The binder covers a stretch of a DUF4352 domain-containing protein from Nocardia where several loops, parts of some strands and a short helical segment meet the solvent. The surface mixes aromatic side chains with polar and acidic ones. The binder is a 67-residue minibinder with two helices. All structures and effects on binding described here are computed predictions, and none has been measured in a laboratory.

Target sequence: MAAEKPKSDIAPAGTAVRDGQFEFLVTKVDQGATHVGDGFWSEDAKGEFVLVHVSVSNIGKRPQTYFASNLRLFDDQDRRFEASFEADAALNNGPTSEELNPGQQISAVIAFDVPKGLAPVQIQFCDSMFSRGAKVALR

Starting binder sequence: SKKRKKKIKEAYKKFKEEMEKLDKEAEKELDIAEKKGDKEEMRYIKKKNRENEEKLIKKFLKYVKKV

Co-folded model of the target and the binder:
């Protein structure tokens, strides 16, 4: 995991950010659901879900596979949370993966199972383990 | 089904463990190449690691689709 950037490198809310071959834009943040999915695929939160809606674009010159495993959520106490694979699968009827050609864009929803009442303030997007990542404020 | 969800959760846990192992091994190789000052070897190690990560992701997703 690359070290976090200094606080002054956090992009304002609503700003597209880049890391490696991808550009990310947070389009919406939902919070408060304790259950996602219905019927066949479903998942209950231990606390509550924060749902981060993102637009992901391939800004590189070659096809790239997007997989949502490297996103990190931070709260107002600088606690770090990883995305919930189970909730992601429930929201999308299976794990989300997409091969993006250069210039292609997709929408994804990333779920974080967090303590109830958590104040999410920042998300970090990483292209790979060895990238520094890009941080954007959620407020 | 409940049984299918359990199989997928178990496979995901193993997938995460394998990803961590791949990344830790690449980190060790990068440390060695960095001490040699061999930037071309460092680029190769990073490229190889991303290819291996992608293979593992695709293998996991293929399993999930069949289960």
């Amino acid at each position: 995991m690359a070290a976090e950037k200094p606080k002054s490198d956090i992009a304002p809310a609503g700003t597209a950010v880049r890391d490696g071959q991808f550009e990310f834009l947070v389009t919406k943040v939902d919070q408060g659901a304790t259950h996602v999915g219905d019927g066949f695929w479903s998942e209950d939160a231990k606390g509550e879900f924060v749902l981060v809606h993102v637009s992901v674009s391939n800004i590189g010159k070659r096809p790239q596979t997007y997989f949502a495993s490297n996103l990190r959520l931070f709260d107002d106490q600088d606690r770090r949370f990883e995305a919930s694979f189970e909730a992601d699968a429930a929201l999308n009827n299976g794990p989300t993966s997409e091969e993006l050609n250069p210039g292609q864009q997709i929408s994804a929803v990333i779920a974080f199972d967090v303590p109830k009442g958590l104040a999410p303030v920042q998300i970090q997007f990483c292209d790979s383990m060895f990238s520094r990542g890009a941080k954007v404020a959620l407020r | 089904s409940k049984k299918r969800k359990k199989k997928i959760k178990e496979a995901y846990k193993k997938f995460k463990e394998e990803m961590e192992k791949l990344d830790k091994e690449a980190e060790k190789e990068l440390d060695i190449a960095e001490k040699k000052g061999d930037k071309e070897e460092m680029r190769y190690i990073k490229k190889k690691n991303r290819e291996n990560e992608e293979k593992l992701i695709k293998k996991f997703l293929k399993y999930v689709k069949k289960v």

Each mutant is made from the baseline, the best design up to that point, and compared with it. The first baseline is the starting binder, which has no reliably predicted position on the target.

The mutation p.Arg4Tyr, near the start of helix 1, is expected to make little difference. The binder remains unplaced whether the side chain is charged or aromatic, so there are no contacts to interpret. The baseline stays.

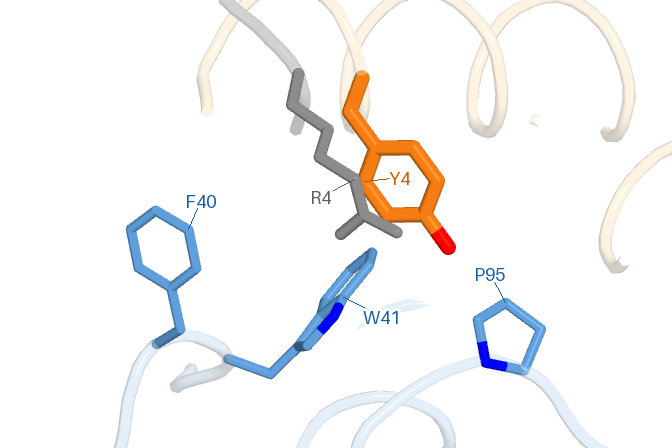
The site of p.Arg4Tyr with target Phe40, Trp41 and Pro95, showing the old side chain in gray, the new one in orange and target residues in blue. Throughout, dashed lines are the polar contacts of just the one model drawn; some don't hold up in repeat predictions, and the text doesn't count them.

With p.Lys9Arg/p.Phe60Leu, one mutation in each helix, the prediction is essentially unchanged. Position 9 stays positive and position 60 stays hydrophobic, and the binder still finds no dependable place on the target. Neither mutation is kept.

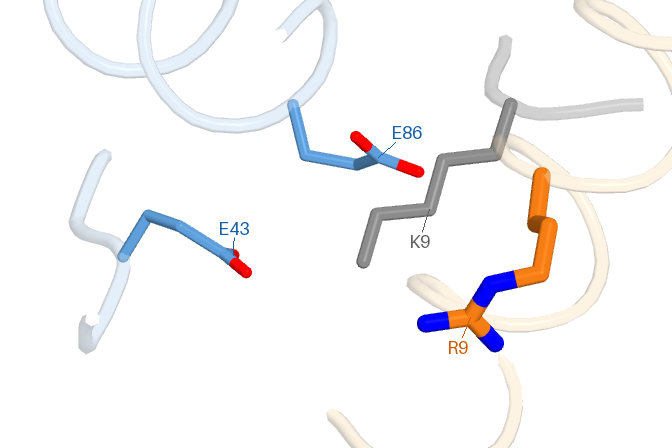
The site of p.Lys9Arg with target Glu43 and Glu86.

The helix 1 mutation p.Lys9Met is expected to help. The binder now has a defined position, with Met9 lying against target Trp41, Phe85 and Glu86. Methionine is about as long and flexible as lysine but uncharged, which probably lets it settle against the aromatic rings without the cost of burying a charge. This mutant becomes the baseline.

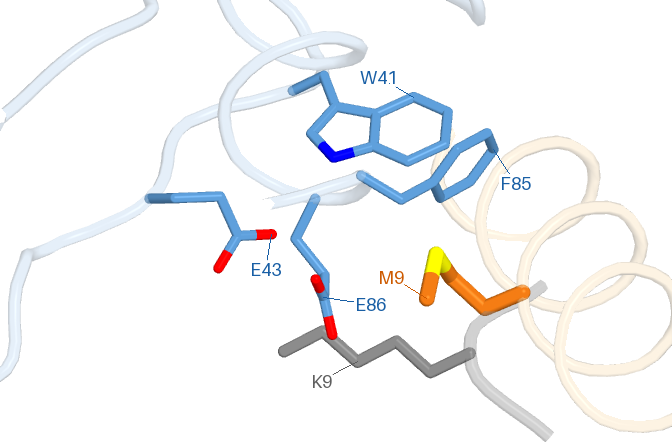
The site of p.Lys9Met with target Trp41, Glu43, Phe85 and Glu86.

Next comes p.Lys5Met/p.Glu53Thr, which is expected to hurt. In helix 1, Met5 still touches target Trp41 but cannot keep the lysine's salt bridge to Glu43. In helix 2, Glu53 rests on target Ser128 and hydrogen-bonds to the Met129 backbone, whereas the shorter threonine makes no lasting contact. Binder Arg50 also loses packing against target Asp127 and Ser128. Either mutation could be responsible, and both are dropped.

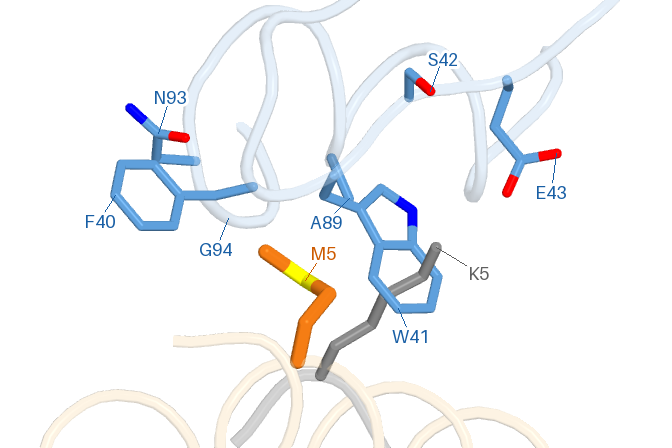
The site of p.Lys5Met with target residues including Phe40, Trp41 and Glu43.

In helix 1, p.Lys5Trp/p.Tyr12Arg is expected to hurt badly. In the baseline, Lys5 meets target Trp41 and Glu43, and Tyr12 lies against Phe85. The mutant can no longer be placed with confidence. A bulky ring at 5 or a charge facing Phe85 could each disrupt this end of the interface, and the pair is discarded.

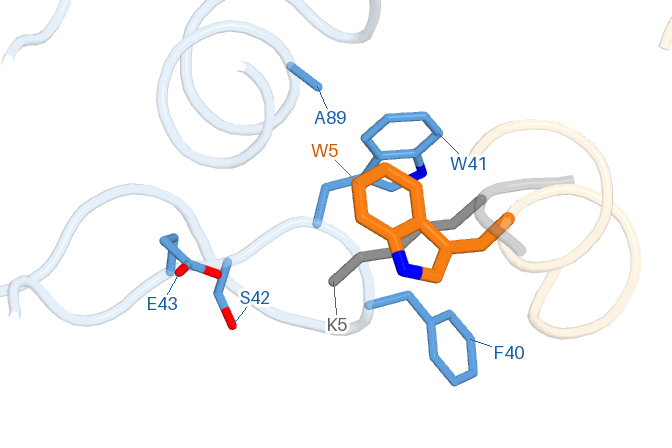
The site of p.Lys5Trp with target residues including Trp41, Ser42 and Glu43.

Further along helix 1, p.Asp23Phe/p.Glu27Met is expected to help. Phe23 takes over the aspartate's contacts with target Met129 and Phe130, while Met27 does not maintain the glutamate's contact with Phe130. Binder Met19 and Leu22 now reach target Met129, although Leu30 leaves Phe130. Binder Arg50 trades a hydrogen bond to target Gln64 for one to Ser128 and loses packing on Asp127. Removing two acids from beside a hydrophobic loop plausibly explains the gain, though their shares cannot be separated. Both mutations enter the baseline.

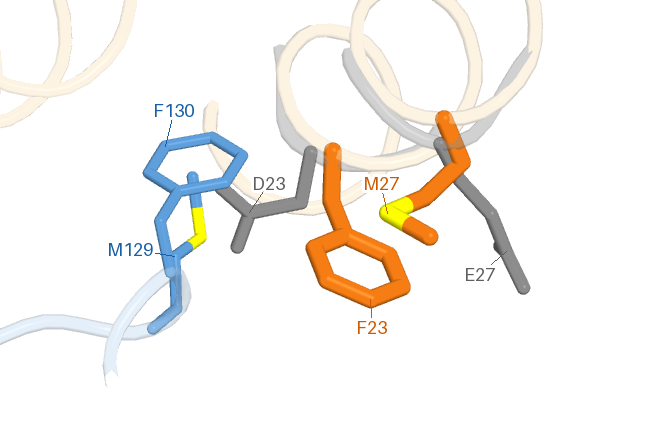
The sites of p.Asp23Phe/p.Glu27Met with target Met129 and Phe130.

For p.Arg50Gln/p.Phe60Val, both in helix 2, the prediction is that binding suffers greatly. Baseline Arg50 forms a salt bridge with target Asp127, hydrogen-bonds to Ser128 and touches Phe130, while Phe60 lies against Phe67 and Phe85. Glutamine lacks the charge and valine lacks the ring's reach, and the mutant has no trustworthy placement. Which loss matters more is unclear, and the baseline stands.

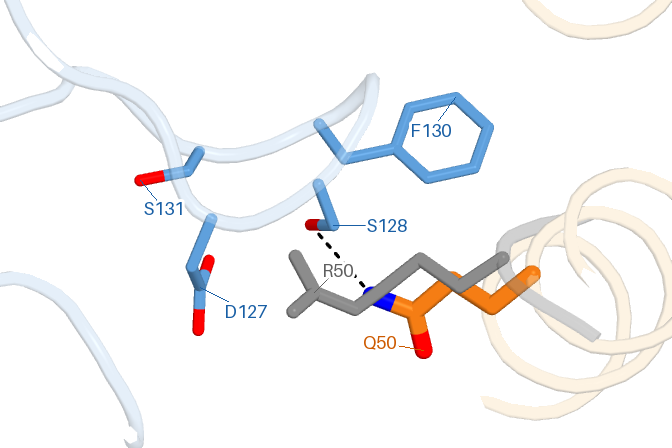
The site of p.Arg50Gln with target Asp127, Ser128, Phe130 and Ser131.

The pair p.Lys5Asn/p.Arg50Glu is expected to hurt severely. Asn5 stays on target Trp41, and Glu50 keeps the hydrogen bond to Ser128 and the packing on Ser128 and Phe130. However, the salt bridges to target Glu43 and Asp127 both disappear. Removing positive charge near acids at both ends of the site may be too much at once. The mutant is set aside.

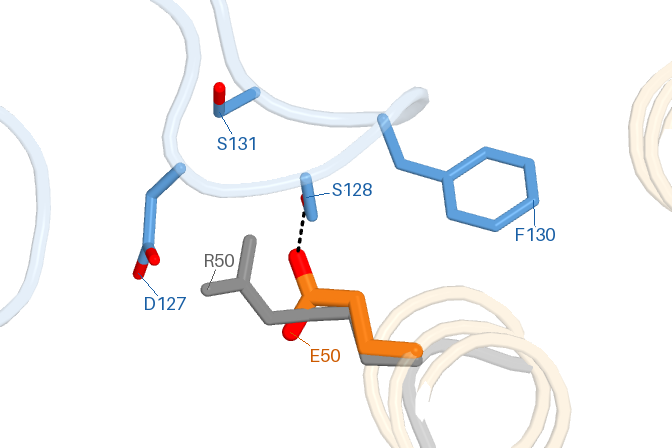
The site of p.Arg50Glu with target Asp127, Ser128, Phe130 and Ser131.

Although chemically conservative, p.Arg4Lys/p.Leu22Met in helix 1 is expected to hurt. Position 4 merely grazes the target, at Asn93 before and Phe40 after. Position 22 switches from target Met129 to Phe130. Binder Lys5 moves its salt bridge from target Glu43 to Glu86 and picks up Phe40, and Met9 loses Glu86. The helix may sit less well, but these exchanges offer no clear explanation. Neither mutation is retained.

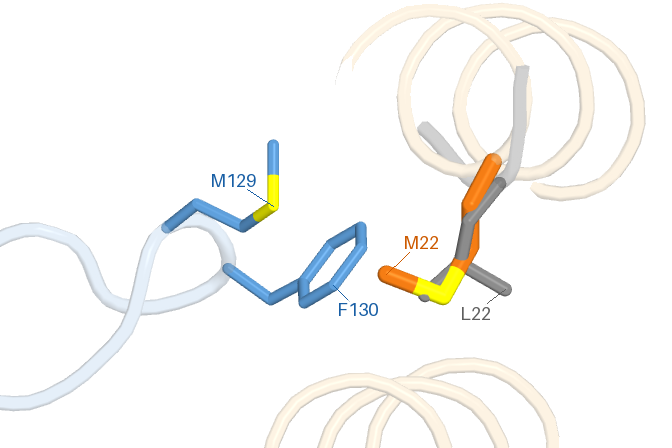
The site of p.Leu22Met with target Met129 and Phe130.

The mutant p.Phe23Arg/p.Leu61Asp is expected to hurt a great deal. Arg23 in helix 1 keeps target Met129 but loses Phe130, and Asp61 in helix 2 keeps Ser97 but loses Phe67. Binder Lys5 also gives up its salt bridge to target Glu43 and leans on Phe40 and Glu86. Each mutation puts a charge where a hydrophobic side chain covers an aromatic ring, a likely reason for the drop. The baseline is unchanged.

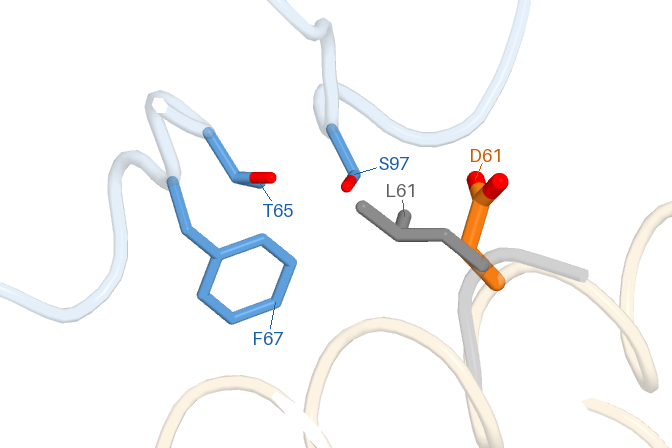
The site of p.Leu61Asp with target Thr65, Phe67 and Ser97.

The combination p.Ala26Gly/p.Arg50Glu/p.Glu54Arg is expected to help greatly. In helix 1, Gly26 only brushes target Phe130, which the alanine packs against. In helix 2, Glu50 again loses the Asp127 salt bridge while holding target Ser128 and Phe130. Arg54 lightly touches target Gln64, where the glutamate has no stable contact, and binder Lys46 gains Phe130.

The contacts alone do not account for so large a gain. Glycine may leave more room for the target's ring, and Arg54, one turn from Glu50, may offset the charge reversal. Since Glu50 also appears in a much poorer mutant, its value seems to depend on the accompanying mutations. All three join the baseline.

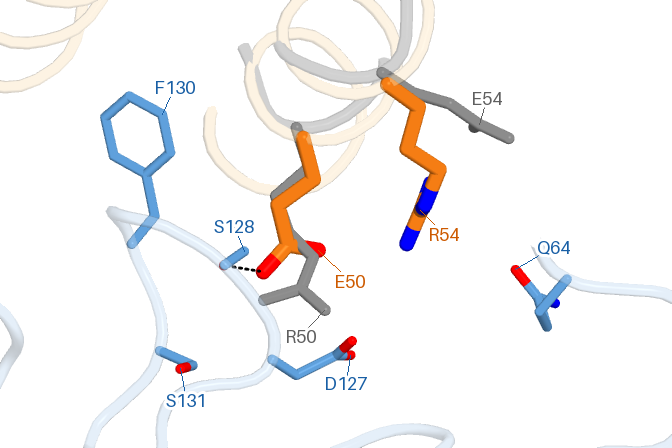
The sites of p.Arg50Glu/p.Glu54Arg with target Gln64, Asp127, Ser128, Phe130 and Ser131.

Predicted binding stays about level with p.Met19Leu/p.Leu30Ile in helix 1. Leu19 keeps target Met129 but loses Met1, and position 30 only skims Phe130 in either form. Binder Met9 also loses target Trp41. These similar hydrophobic side chains seem tolerated, but the baseline is kept.

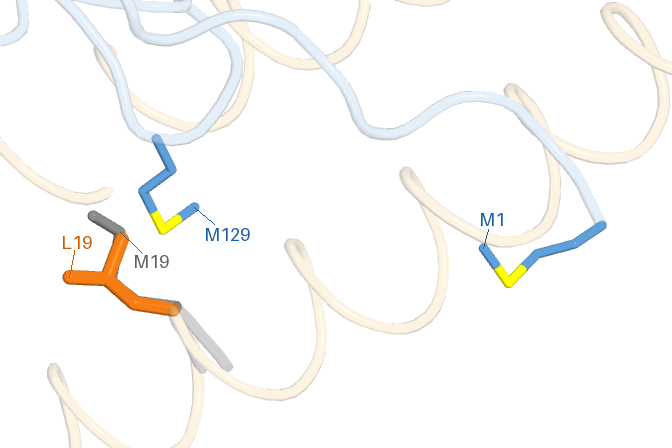
The site of p.Met19Leu with target Met1 and Met129.

The helix 1 pair p.Met9Arg/p.Leu30Ile is expected to hurt. Arg9 forms salt bridges with target Glu43 and Glu86 but abandons Trp41 and Phe85, and binder Lys5 loses its own bridge to Glu43. Ile30 remains marginal at target Phe130 and also occurs in the preceding neutral mutant, so Arg9 is the likelier cause. Exposed salt bridges apparently do not repay the lost packing on the rings. Met9 and Leu30 stay.

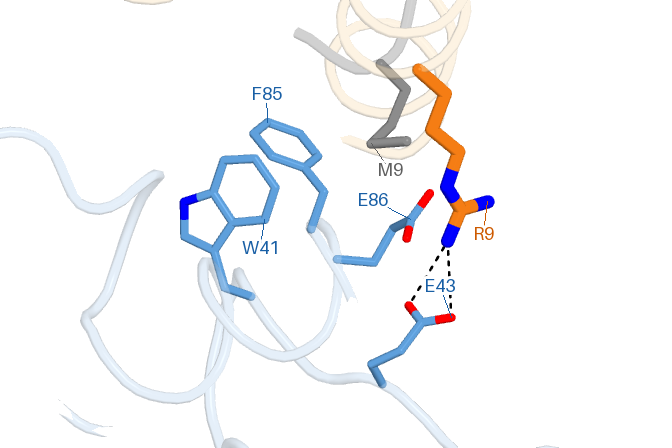
The site of p.Met9Arg with target Trp41, Glu43, Phe85 and Glu86.

Taken together, p.Lys5Asn/p.Lys7Leu/p.Glu20Gly in helix 1 are expected to hurt. Asn5 keeps target Trp41 without the Glu43 salt bridge, position 7 has no regular target contact either way, and Gly20 loses a faint touch on Met1. Binder Met9 comes away from target Trp41. Another glycine could also destabilize the helix, but no mutation is isolated, and none is carried forward.

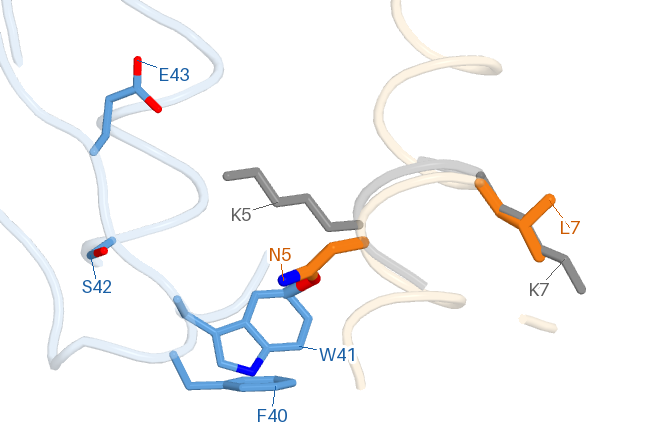
The sites of p.Lys5Asn/p.Lys7Leu with target Phe40, Trp41, Ser42 and Glu43.

Little change is expected from p.Lys5Asn/p.Lys13Ala, also in helix 1. Asn5 stays on target Trp41 and replaces the Glu43 salt bridge with a hydrogen bond to the Phe40 backbone. Position 13 stays clear of the target. The salt bridge therefore looks dispensable here, which suggests that Asn5 alone does not explain the poorer mutants containing it. The baseline remains.

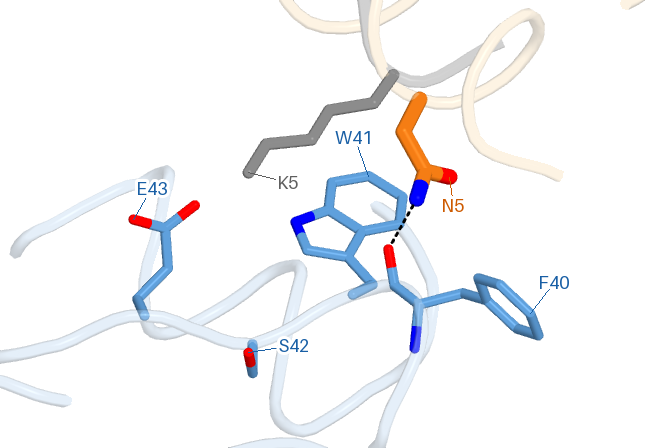
The site of p.Lys5Asn with target Phe40, Trp41, Ser42 and Glu43.

On its own, p.Lys5Glu is expected to hurt. Glu5 lies against target Phe40 and Trp41 and hydrogen-bonds to the Trp41 backbone, but the Glu43 salt bridge is gone and binder Ile8 loses target Phe85. Since neutral asparagine can be tolerated, the problem is probably the negative charge near the target's acids. Lys5 is retained.

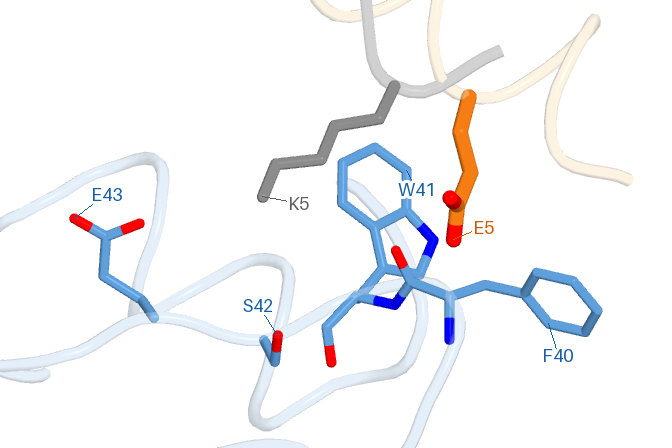
The site of p.Lys5Glu with target Phe40, Trp41, Ser42 and Glu43.

Introducing tyrosines with p.Arg4Tyr/p.Glu53Tyr is expected to hurt. Tyr4 packs against target Trp41 and Pro95, where arginine only grazes Trp41 and Asn93. Nearby, binder Lys5 gains a hydrogen bond to the target Ser42 backbone and Ile8 reaches Pro95. Tyr53 keeps the hydrogen bond to target Asn70 and adds Phe130, but loses the bond to the Met129 backbone. Binder Lys46 and Glu50 leave target Phe130, and Glu50 loses packing on Ser128 and comes close to the like-charged Asp127. The ring at 53 may crowd out its neighbors, though it is not tested alone. Both mutations are dropped.

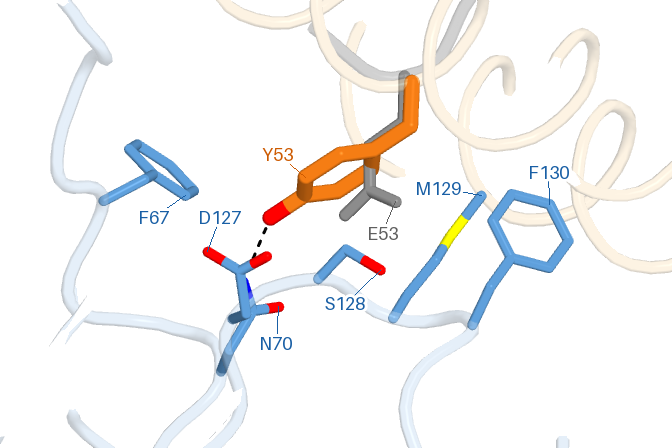
The site of p.Glu53Tyr with target residues including Asn70, Ser128, Met129 and Phe130.

The helix 1 mutation p.Tyr12Val is expected to hurt. Valine still touches target Phe85, but binder Ile8 and Met9 both lose that ring. Ile8 picks up target Pro95, and Lys5 exchanges its Glu43 salt bridge for contacts with Phe40. The larger tyrosine seems to hold the surrounding helix in place against Phe85, and it stays in the baseline.

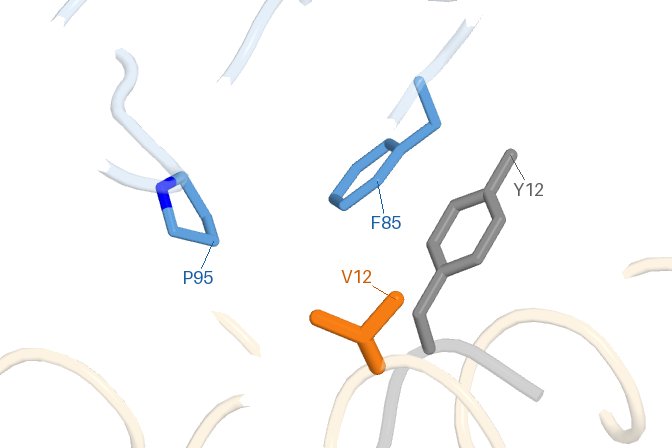
The site of p.Tyr12Val with target Phe85 and Pro95.

The best design overall carries p.Lys9Met/p.Asp23Phe/p.Ala26Gly/p.Glu27Met/p.Arg50Glu/p.Glu54Arg. It has a confidently modelled interface and is expected to bind far better than the starting binder.

Final binder sequence: SKKRKKKIMEAYKKFKEEMEKLFKEGMKELDIAEKKGDKEEMRYIKKKNEENERKLIKKFLKYVKKV

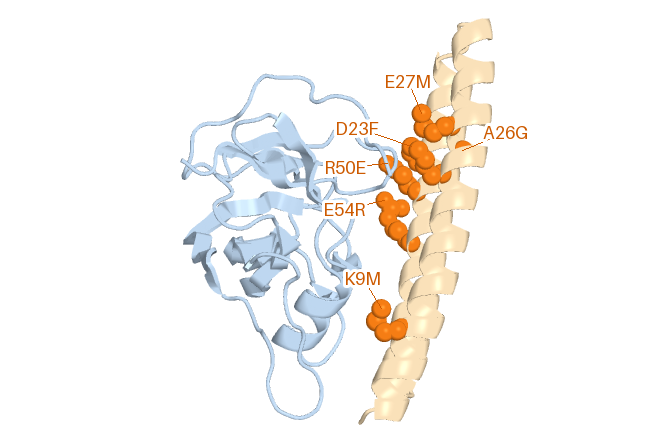
The final complex, with the target in pale blue, the binder in pale orange and side chains that differ from the start as orange spheres.

For this target, the predictions favor hydrophobic cover over the exposed aromatic rings. Around target Trp41 and Phe85, binder Ile8, Met9 and Tyr12 provide it, with a flexible, uncharged side chain preferred at 9 and tyrosine preferred to valine at 12. Binder Phe15, Ile57, Phe60 and Leu61 cover target Phe67, and Phe60, Leu61 and Val64 lie on Pro95. The target's Met129 and Phe130 loop is met by binder Met19, Leu22, Phe23 and, in the final model, Met27, with Lys46 and Asn49 also against Phe130. Several of these positions are never varied, so their roles rest on the model alone.

Among the polar positions, the predictions favor binder Glu53, which hydrogen-bonds to target Asn70 and the Met129 backbone. Glu50 bonds to target Ser128, but is favored only in the company of Gly26 and Arg54. Position 5, beside target Trp41 and Glu43, suits lysine and can tolerate asparagine.

The predictions argue against an acid at 5 and against trading the packing at 9 for salt bridges. With less certainty, because the evidence comes from combined mutations, they also disfavor charges at 12, 23 and 61, a small side chain at 60, and threonine or tyrosine at 53.